# Editing a minibinder against a bacterial recombinase domain

The target is a resolvase/invertase-type recombinase catalytic domain-containing protein from bacteria.

Target sequence: MLRLAVYARVNSDDQAERGTIENQLEFACKYADLHQLEIVKWYKDDGVTGTILLEARPAGRELLQDAKNGTIDLLLIYRLDRLGRSARIILNSVHDLESDGVKIRSMTEPFDTGDPSGRFLLTILAGVADLERETILERLWYGANRAARSGKWLGGIVPVWLPRRQ

Starting binder sequence: MPRSSSSEEEFRRMVSTALSALRKLLRYLHGDNDDVEAFIRRLAEAARQMPNPEEFRRRAIREIRAFLRRRR

Predicted structure:
């Protein structure tokens, strides 16, 4: 029996969106019924940002522990951005789950780590992950710098998300 | 994509599917839909000219790196 789980997440500011936890769960139920799958567990992070790692989210942490215990075979998500709001966070989430034998399938996007196309996309993401990290940091740095110039720059402020010297 | 069993049409479907997902990821990075759409169209055309999955993967990585560097 395939042990199917569902992960759902919404930001605290998603009240005007149609992506509420309940909507994602209802979609997953219809998806599972259509595909003759049985959902054995639900993971819900309501009001949790996708800018933090999956392990830092209450239900995400539980999901990762259950994956490590070998109790999940397939994870359904509504959309790729439920795993994270950046390619780096998405890739880390996929890596952690795949390393414990959990396949991942998006219900609304053509992404399935059990498919050649999904695996092909993952190899591309791995090949650009370091550059994407640098681009994201530069964009955040330039954004802070631009805001400071237009709103009275205070000089020398380094965004807290920049790599720290170790 | 299984390299030992793929047909040319199966390769094209695999790449088309992967590029559709890649388009969404690139929109997270840049937010300029026109630039991303044009770039994805170029990659799709390159895929039609390259039947080898590994060769296309290497080309795609180089092209994506160049695309991201232009926006620095």
């Amino acid at each position: 029996m395939l042990r199917l789980a569902v992960y759902a997440r919404v930001n605290s500011d998603d009240q005007a969106e149609r992506g509420t936890i309940e909507n994602q769960l209802e979609f997953a139920c219809k998806y599972a019924d259509l595909h003759q799958l049985e959902i054995v567990k639900w993971y819900k992070d309501d009001g949790v940002t996708g800018t933090i790692l999956l392990e830092a989210r209450p239900a995400g942490r539980e999901l990762l522990q259950d994956a490590k215990n070998g109790t999940i075979d397939l994870l359904l998500i509504y959309r790729l951005d439920r795993l994270g709001r950046s390619a780096r966070i998405i890739l880390n989430s996929v890596h952690d789950l795949e390393s414990d034998g959990v396949k991942i399938r998006s219900m609304t996007e053509p992404f399935d780590t059990g498919d050649p196309s999904g695996r092909f996309l993952l190899t591309i993401l791995a090949g650009v992950a370091d550059l994407e990290r640098e681009t994201i940091l530069e964009r955040l740095w330039y954004g802070a710098n631009r805001a400071a110039r237009s709103g009275k720059w205070l000089g020398g402020i380094v965004p807290v998300w920049l790599p720290r010297r170790q | 994509m299984p390299r030992s069993s793929s047909s040319e049409e199966e390769f094209r479907r695999m790449v088309s599917t992967a590029l559709s997902a890649l388009r969404k990821l690139l929109r997270y990075l840049h937010g300029d839909n026109d630039d991303v759409e044009a770039f994805i169209r170029r990659l799709a055309e390159a895929a039609r000219q390259m039947p080898n999955p590994e060769e296309f993967r290497r080309r795609a990585i180089r092209e994506i790196r160049a695309f991201l560097r232009r926006r620095r």

All structures and binding changes described here are computed predictions, and none has been checked by measurement.

## Helix 1 and the target surface around Leu121

Is the Met1Pro/Thr17Leu variant of the binder predicted to bind the target worse? Yes, worse, so the starting design remains the running best. Binder Thr17, in helix 1, rests against target Pro110 and Ser117, while binder Met1 lies in a loop with no lasting contact. The variant cannot be placed reliably on the target. A larger leucine may fit poorly at position 17, though the two edits are not tested separately.

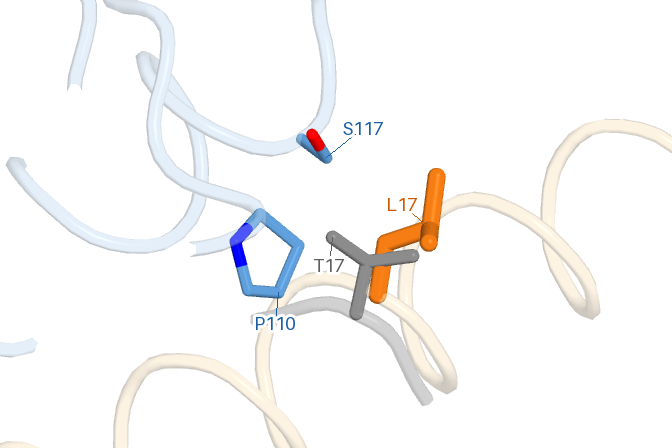
Thr17Leu beside target Pro110 and Ser117, with the old side chain gray, the new one orange and the target's residues blue. The close-ups each come from a single predicted structure, whose polar contacts are dashed; the text goes by what most predictions agree on, which may be fewer bonds.

If the Ala18Tyr/Leu29Ser variant were built, would it beat the running best? Probably not; it is predicted to fall far short. Both positions are in helix 1, where Ala18 grazes target Ser117, Phe120 and Leu121, and Leu29 has no regular partner. No dependable bound structure emerges. A space that suits alanine's methyl group may be too tight for a tyrosine ring.

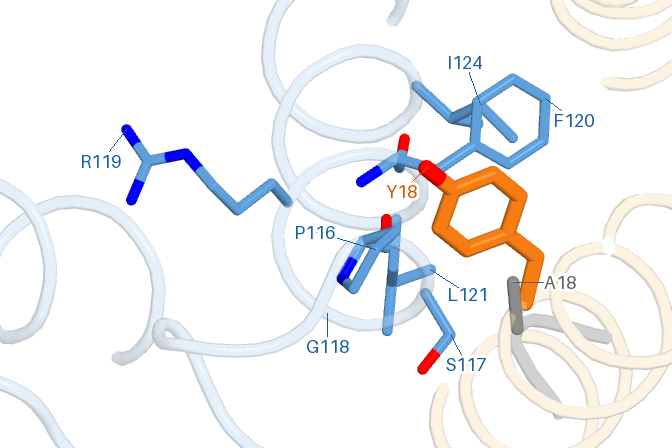
Ala18Tyr overlaid on the earlier pose, near target Ser117, Phe120 and Leu121.

In short, what is the expected effect of Ala18Asp/Leu29Gln? It is expected to diminish binding greatly. The same two binder positions change, and again the variant's placement is uncertain. Aspartate is much smaller than tyrosine, but burying its charge beside target Phe120 and Leu121 would probably be costly. Both steps also make position 29 polar, which may contribute.

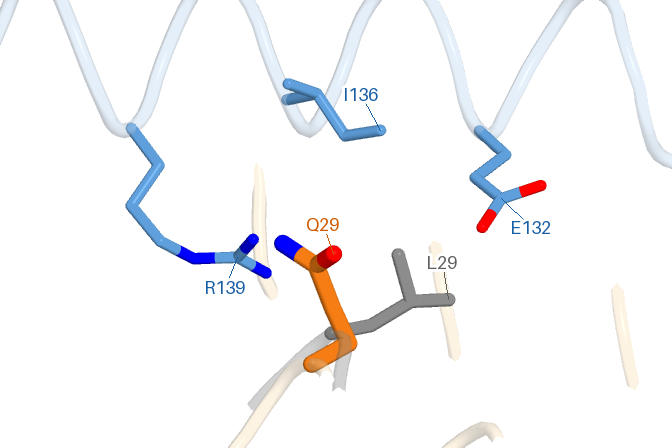
Leu29Gln overlaid on the earlier pose, with target Glu132, Ile136 and Arg139.

Does Ala21Ser/Leu29Ile/Phe56Arg improve predicted affinity for the target? No, predicted affinity drops sharply. In the running best, Ala21 only brushes target Leu121 and Leu29 holds no steady contact, while Phe56, in helix 3, lies against target Phe120. The variant gives no trustworthy complex. Replacing an aromatic partner with charged arginine is a plausible cause, though this step cannot separate the three edits.

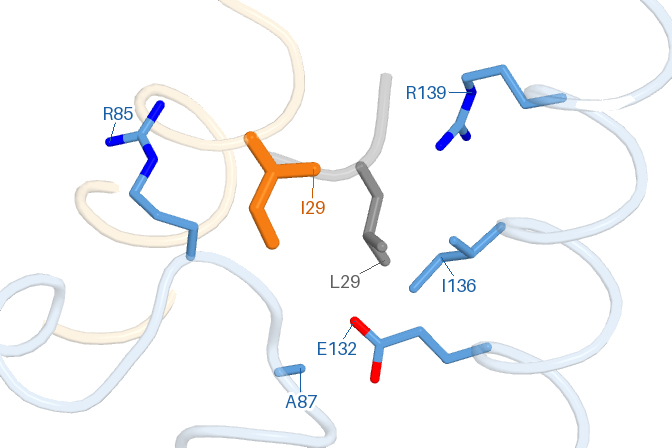
Leu29Ile overlaid on the earlier pose, with target Arg85, Ala87, Glu132, Ile136 and Arg139.

Would the Ser20Phe/Leu22Gln/His30Asp variant be expected to bind the target less well than the running best? Yes, it is predicted to bind much less well. Along helix 1, Leu22 makes a hydrophobic contact with target Leu121, while Ser20 and His30 just reach target Pro110 and Arg139, respectively. The new contacts cannot be read with confidence. Polar glutamine may spoil the leucine pairing, and the added bulk at 20 or charge at 30 could also matter.

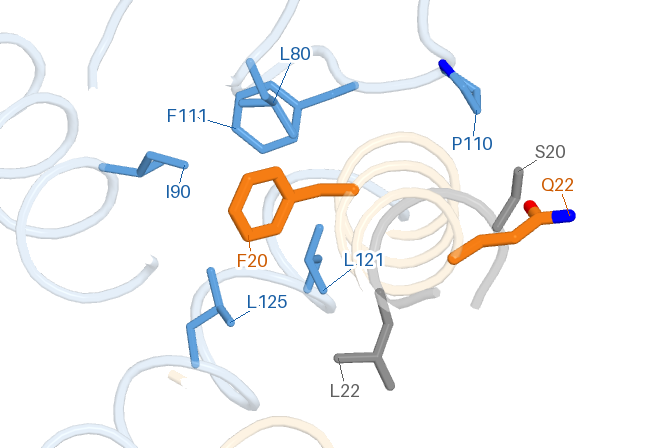
Leu22Gln and Ser20Phe overlaid on the earlier pose, near target Pro110, Phe111, Leu121 and Leu125.

How does predicted affinity change with Leu25Ala/Phe56Met? It falls steeply, and the starting design is still the running best. Binder Leu25 meets target Leu125, and binder Phe56 meets target Phe120. Alanine shortens the first side chain, and methionine takes the ring from the second. The variant has no convincing placement, which suggests that size and shape matter here even when the side chains stay nonpolar.

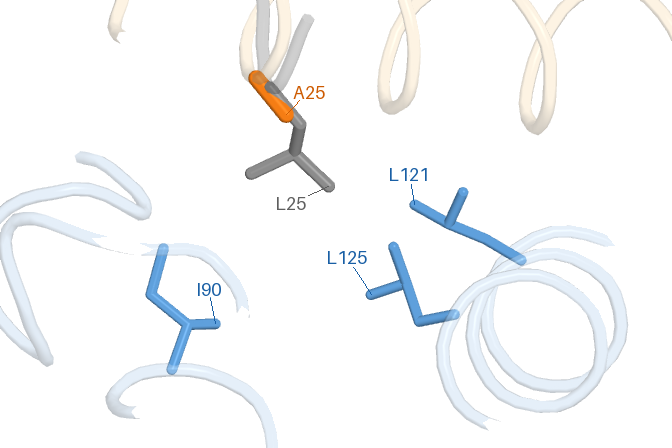
Leu25Ala overlaid on the earlier pose, with target Ile90, Leu121 and Leu125.

## The C-terminal part of helix 1

Is the Lys24Gly/Leu29Phe variant predicted to bind the target worse? No, far better, and it becomes the running best. Binder Lys24 gives up a salt bridge with target Glu109, and the glycine only skims target Asp81 and Glu109. Phe29, unlike the leucine it replaces, settles against target Arg85, Ser86, Ala87 and Ile90.

The binder also shifts, bringing its Ser20 onto target Pro110 and its Leu25 onto target Leu80 and Asp81. The ring may provide a new anchor while removal of the lysine lets the helix move, but the gain belongs to the pair.

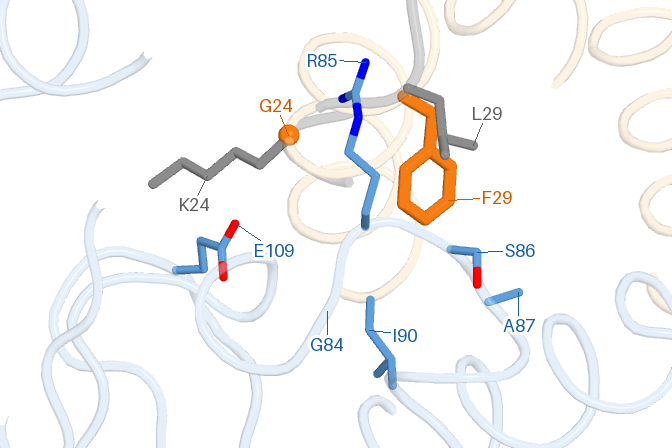
Leu29Phe and Lys24Gly, with the old binder laid onto the new pose, near target Arg85, Ser86, Ala87, Ile90 and Glu109.

Assuming Tyr28Ile/Phe29Trp/Pro53Thr were built, would it beat the running best? Most likely, yes: predicted binding improves, and all three edits are carried forward. In the shifted pose, binder Tyr28 hydrogen-bonds to target Arg9, makes a backbone hydrogen bond with target Arg85, and leans on target Arg18, Asp81 and Arg85. Ile28 retains only the packing against the last two.

Binder Trp29 stays on target Arg85, Ser86 and Ala87, trades target Ile90 for Leu125, and hydrogen-bonds to the Arg85 backbone. Its indole offers an NH donor that phenylalanine's ring lacks. In helix 3, Thr53 sits against target Phe120, which the proline hardly reaches. Together these gains appear to outweigh the lost tyrosine contacts.

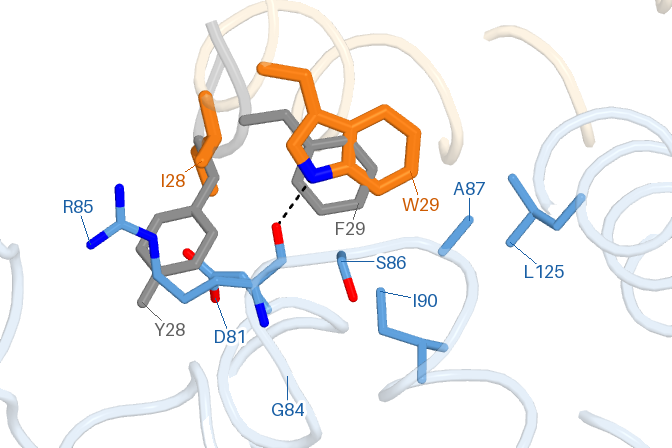
Phe29Trp and Tyr28Ile among target Asp81, Arg85, Ser86, Ala87, Ile90 and Leu125.

## Helix 3 and the middle of helix 1

Briefly, what effect is Phe56Leu/Arg65Gln expected to have? It is expected to weaken binding severely. In helix 3, Phe56 contacts target Phe120, while Arg65 forms a salt bridge with target Asp130 and a hydrogen bond to the backbone of target Gly127. The variant yields no reliable arrangement. Leucine lacks the ring and glutamine lacks the charge, so either loss could be responsible.

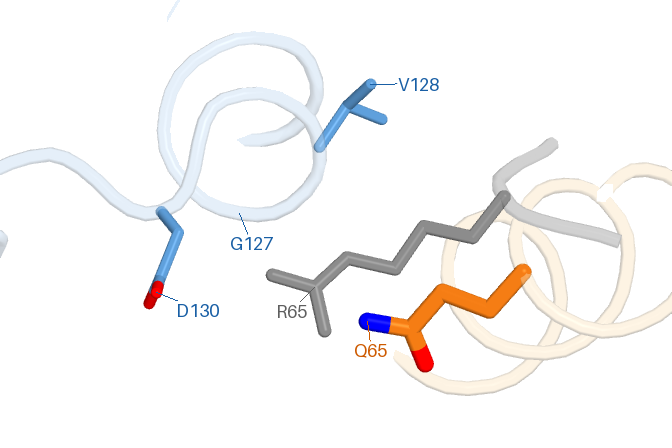
Arg65Gln overlaid on the earlier pose, with target Gly127, Val128 and Asp130.

Does Gln49Gly/Arg57Ala/Arg65Lys improve the binder's computed affinity? No, predicted affinity is about steady, and the edits are not kept. Position 49, in helix 2, has no lasting contact in either form. Binder Arg57 touches target Phe120 and Thr123 but lies near the like charge of target Arg133; alanine keeps only the Phe120 contact. Binder Lys65 preserves the hydrogen bond to target Gly127 and meets target Val128 and Leu131, without the salt bridge. Gains and losses may cancel.

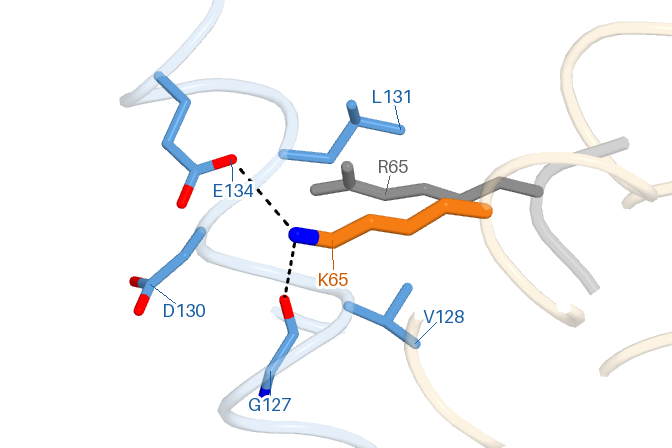
Arg65Lys beside target Gly127, Val128, Asp130 and Leu131.

Is Ala21Asp/Ile64Glu expected to bind less well than the running best? Yes, it is predicted to bind far more weakly. Binder Ala21 now rests on target Pro110, and binder Ile64 on target Val128. The variant finds no clear position on the target, probably because carboxylates would have to shed water at these nonpolar contacts with little in return.

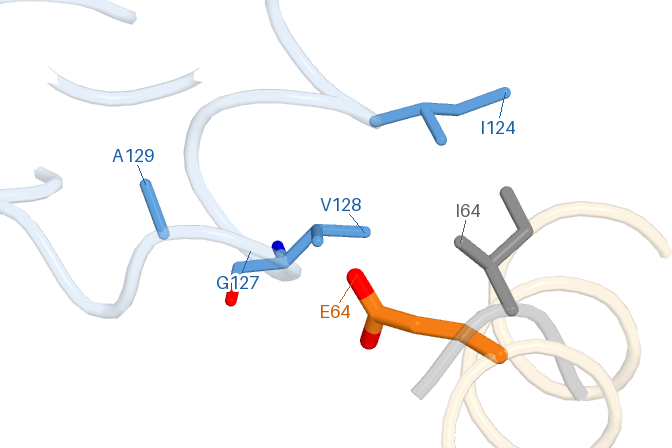
Ile64Glu overlaid on the earlier pose, near target Ile124, Gly127 and Val128.

What happens to predicted affinity with Ala21Leu/Leu68Val? It falls a long way. Binder Leu21 reaches target Glu109, Phe111 and Leu121 in place of Pro110. In helix 3, Val68 meets target Leu131, whereas the leucine only grazes target Val128. Meanwhile, binder Ser20 loses target Pro110 and binder Leu25 loses target Asp81. The larger residue at 21 may wedge helix 1 away, gaining contacts at its neighbors' expense.

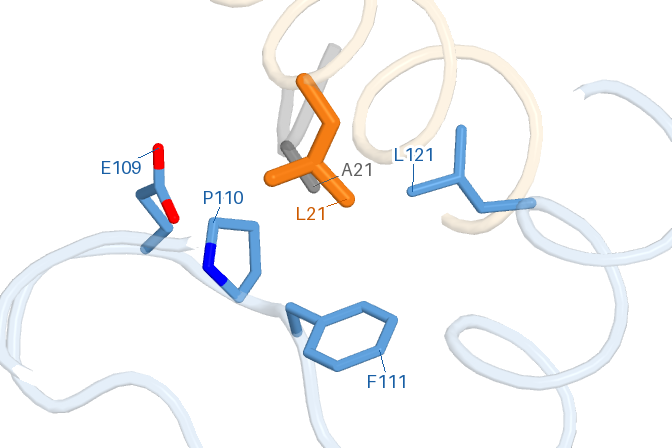
Ala21Leu among target Glu109, Pro110, Phe111 and Leu121.

Is Ala18His/Arg65Lys predicted to bind worse? Yes, much worse. Binder Ala18 fits against target Leu121 and binder Arg65 pairs with target Asp130, but the variant's contacts are too uncertain to describe. Since Arg65Lys also appears in the step with steady predicted affinity, histidine is the likelier culprit. Every larger residue tried at 18 accompanies a large predicted loss, suggesting little spare room.

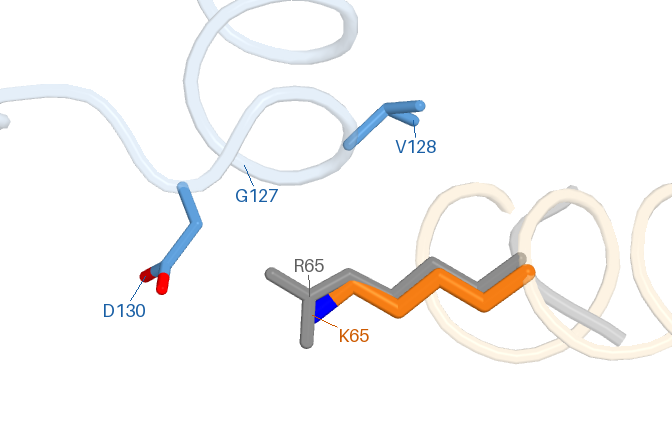
Arg65Lys overlaid on the earlier pose, beside target Gly127, Val128 and Asp130.

Would Glu54Pro/Arg57Met/Arg65Lys, if built, outdo the running best? Probably not; it is predicted to fall short. Binder Met57 keeps target Phe120 and Thr123, adds Ile124 and removes the charge near Arg133, and binder Ala18 gains target Phe120. However, Lys65 touches only target Leu131, with neither the arginine's hydrogen bond nor its salt bridge. Binder position 54 has no steady contact before or after, but proline could distort helix 3. Either cost might outweigh the extra packing.

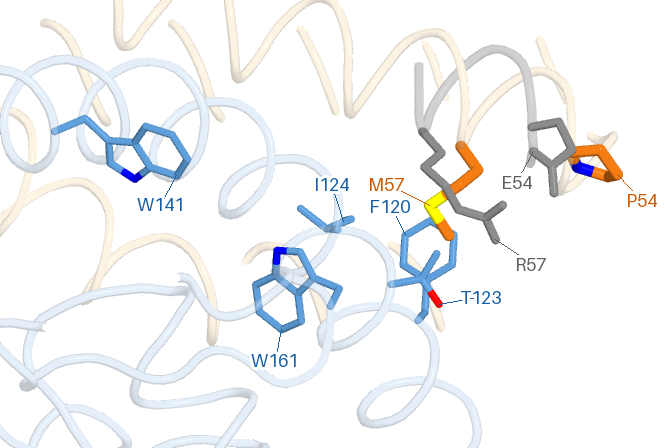
Arg57Met and Glu54Pro, with target residues including Phe120, Thr123 and Ile124.

## The target's Pro110 loop and the helix around Gly127

What should Ala21Ser/Arg65Lys do to binding? It is expected to enhance it, and the variant becomes the running best. Binder Ser21 exchanges alanine's packing on target Pro110 for light touches with target Leu80, Glu109, Pro110, Phe111 and Leu121. Here Lys65 keeps both the hydrogen bond to target Gly127 and the salt bridge with target Asp130, and also lies along target Val128.

That fuller set of contacts may help, but it does not settle which edit matters. Each also appears in a variant predicted to bind far worse, so the surrounding sequence seems to count.

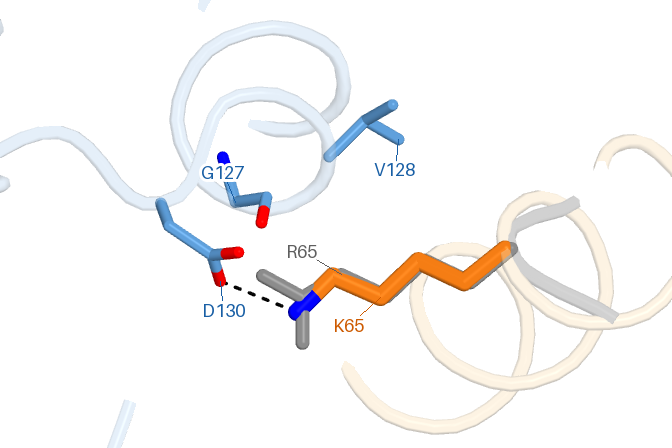
Arg65Lys with target Gly127, Val128 and Asp130.

Is Leu25Phe/Ile61Val expected to raise affinity for the target? No, predicted affinity drops heavily, and the running best stands. Binder Leu25 spans target Leu80, Asp81, Ile90 and Leu125, whereas phenylalanine holds only the last two. Binder Trp29 also loses target Leu125. In helix 3, Val61 keeps isoleucine's contacts with target Ile124 and Gly127, so a poorly fitting ring at 25 is the more likely explanation.

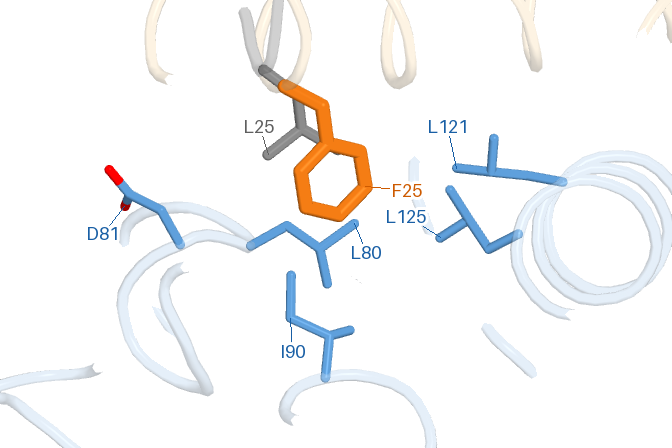
Leu25Phe among target Leu80, Asp81, Ile90, Leu121 and Leu125.

## The whole interface

The best design overall carries Ala21Ser/Lys24Gly/Tyr28Ile/Leu29Trp/Pro53Thr/Arg65Lys. It is predicted to bind far better than the starting design, and its interface is modelled with confidence.

Final binder sequence: MPRSSSSEEEFRRMVSTALSSLRGLLRIWHGDNDDVEAFIRRLAEAARQMPNTEEFRRRAIREIKAFLRRRR

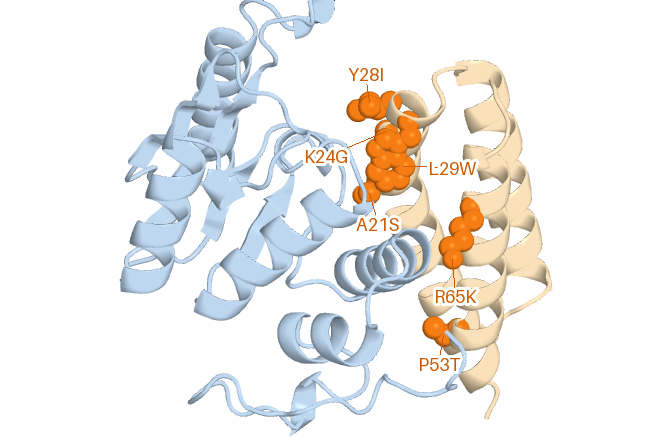
The final complex, with the target pale blue, the binder pale orange and the side chains that differ from the start as orange spheres.

The predictions favor a binder that lays two helices over the target's hydrophobic Phe120, Leu121, Ile124, Leu125 and Val128. Binder Met14, Ala18, Leu22 and Leu25 cover this surface from helix 1, and Phe56, Ile61 and Ile64 from helix 3. Leucine appears to be the preferred shape at 25, a ring at 56, and a small side chain at 18 and 21.

At the edges, the predictions favor a large aromatic residue at binder position 29 against the target's Arg85 and Ser86 loop. The best version has tryptophan there, which adds a hydrogen bond, alongside Gly24, Ile28 and Thr53. Binder position 65 suits a long, positive side chain that reaches target Asp130 and the Gly127 backbone, and binder Thr17 and Ser20 offer compact partners for target Pro110.

The predictions disfavor variants with bulk or negative charge at binder positions 18 and 21, polar or charged replacements at 22, 56 and 64, or proline at 54. Because every step combines edits, these preferences for single positions remain inferences.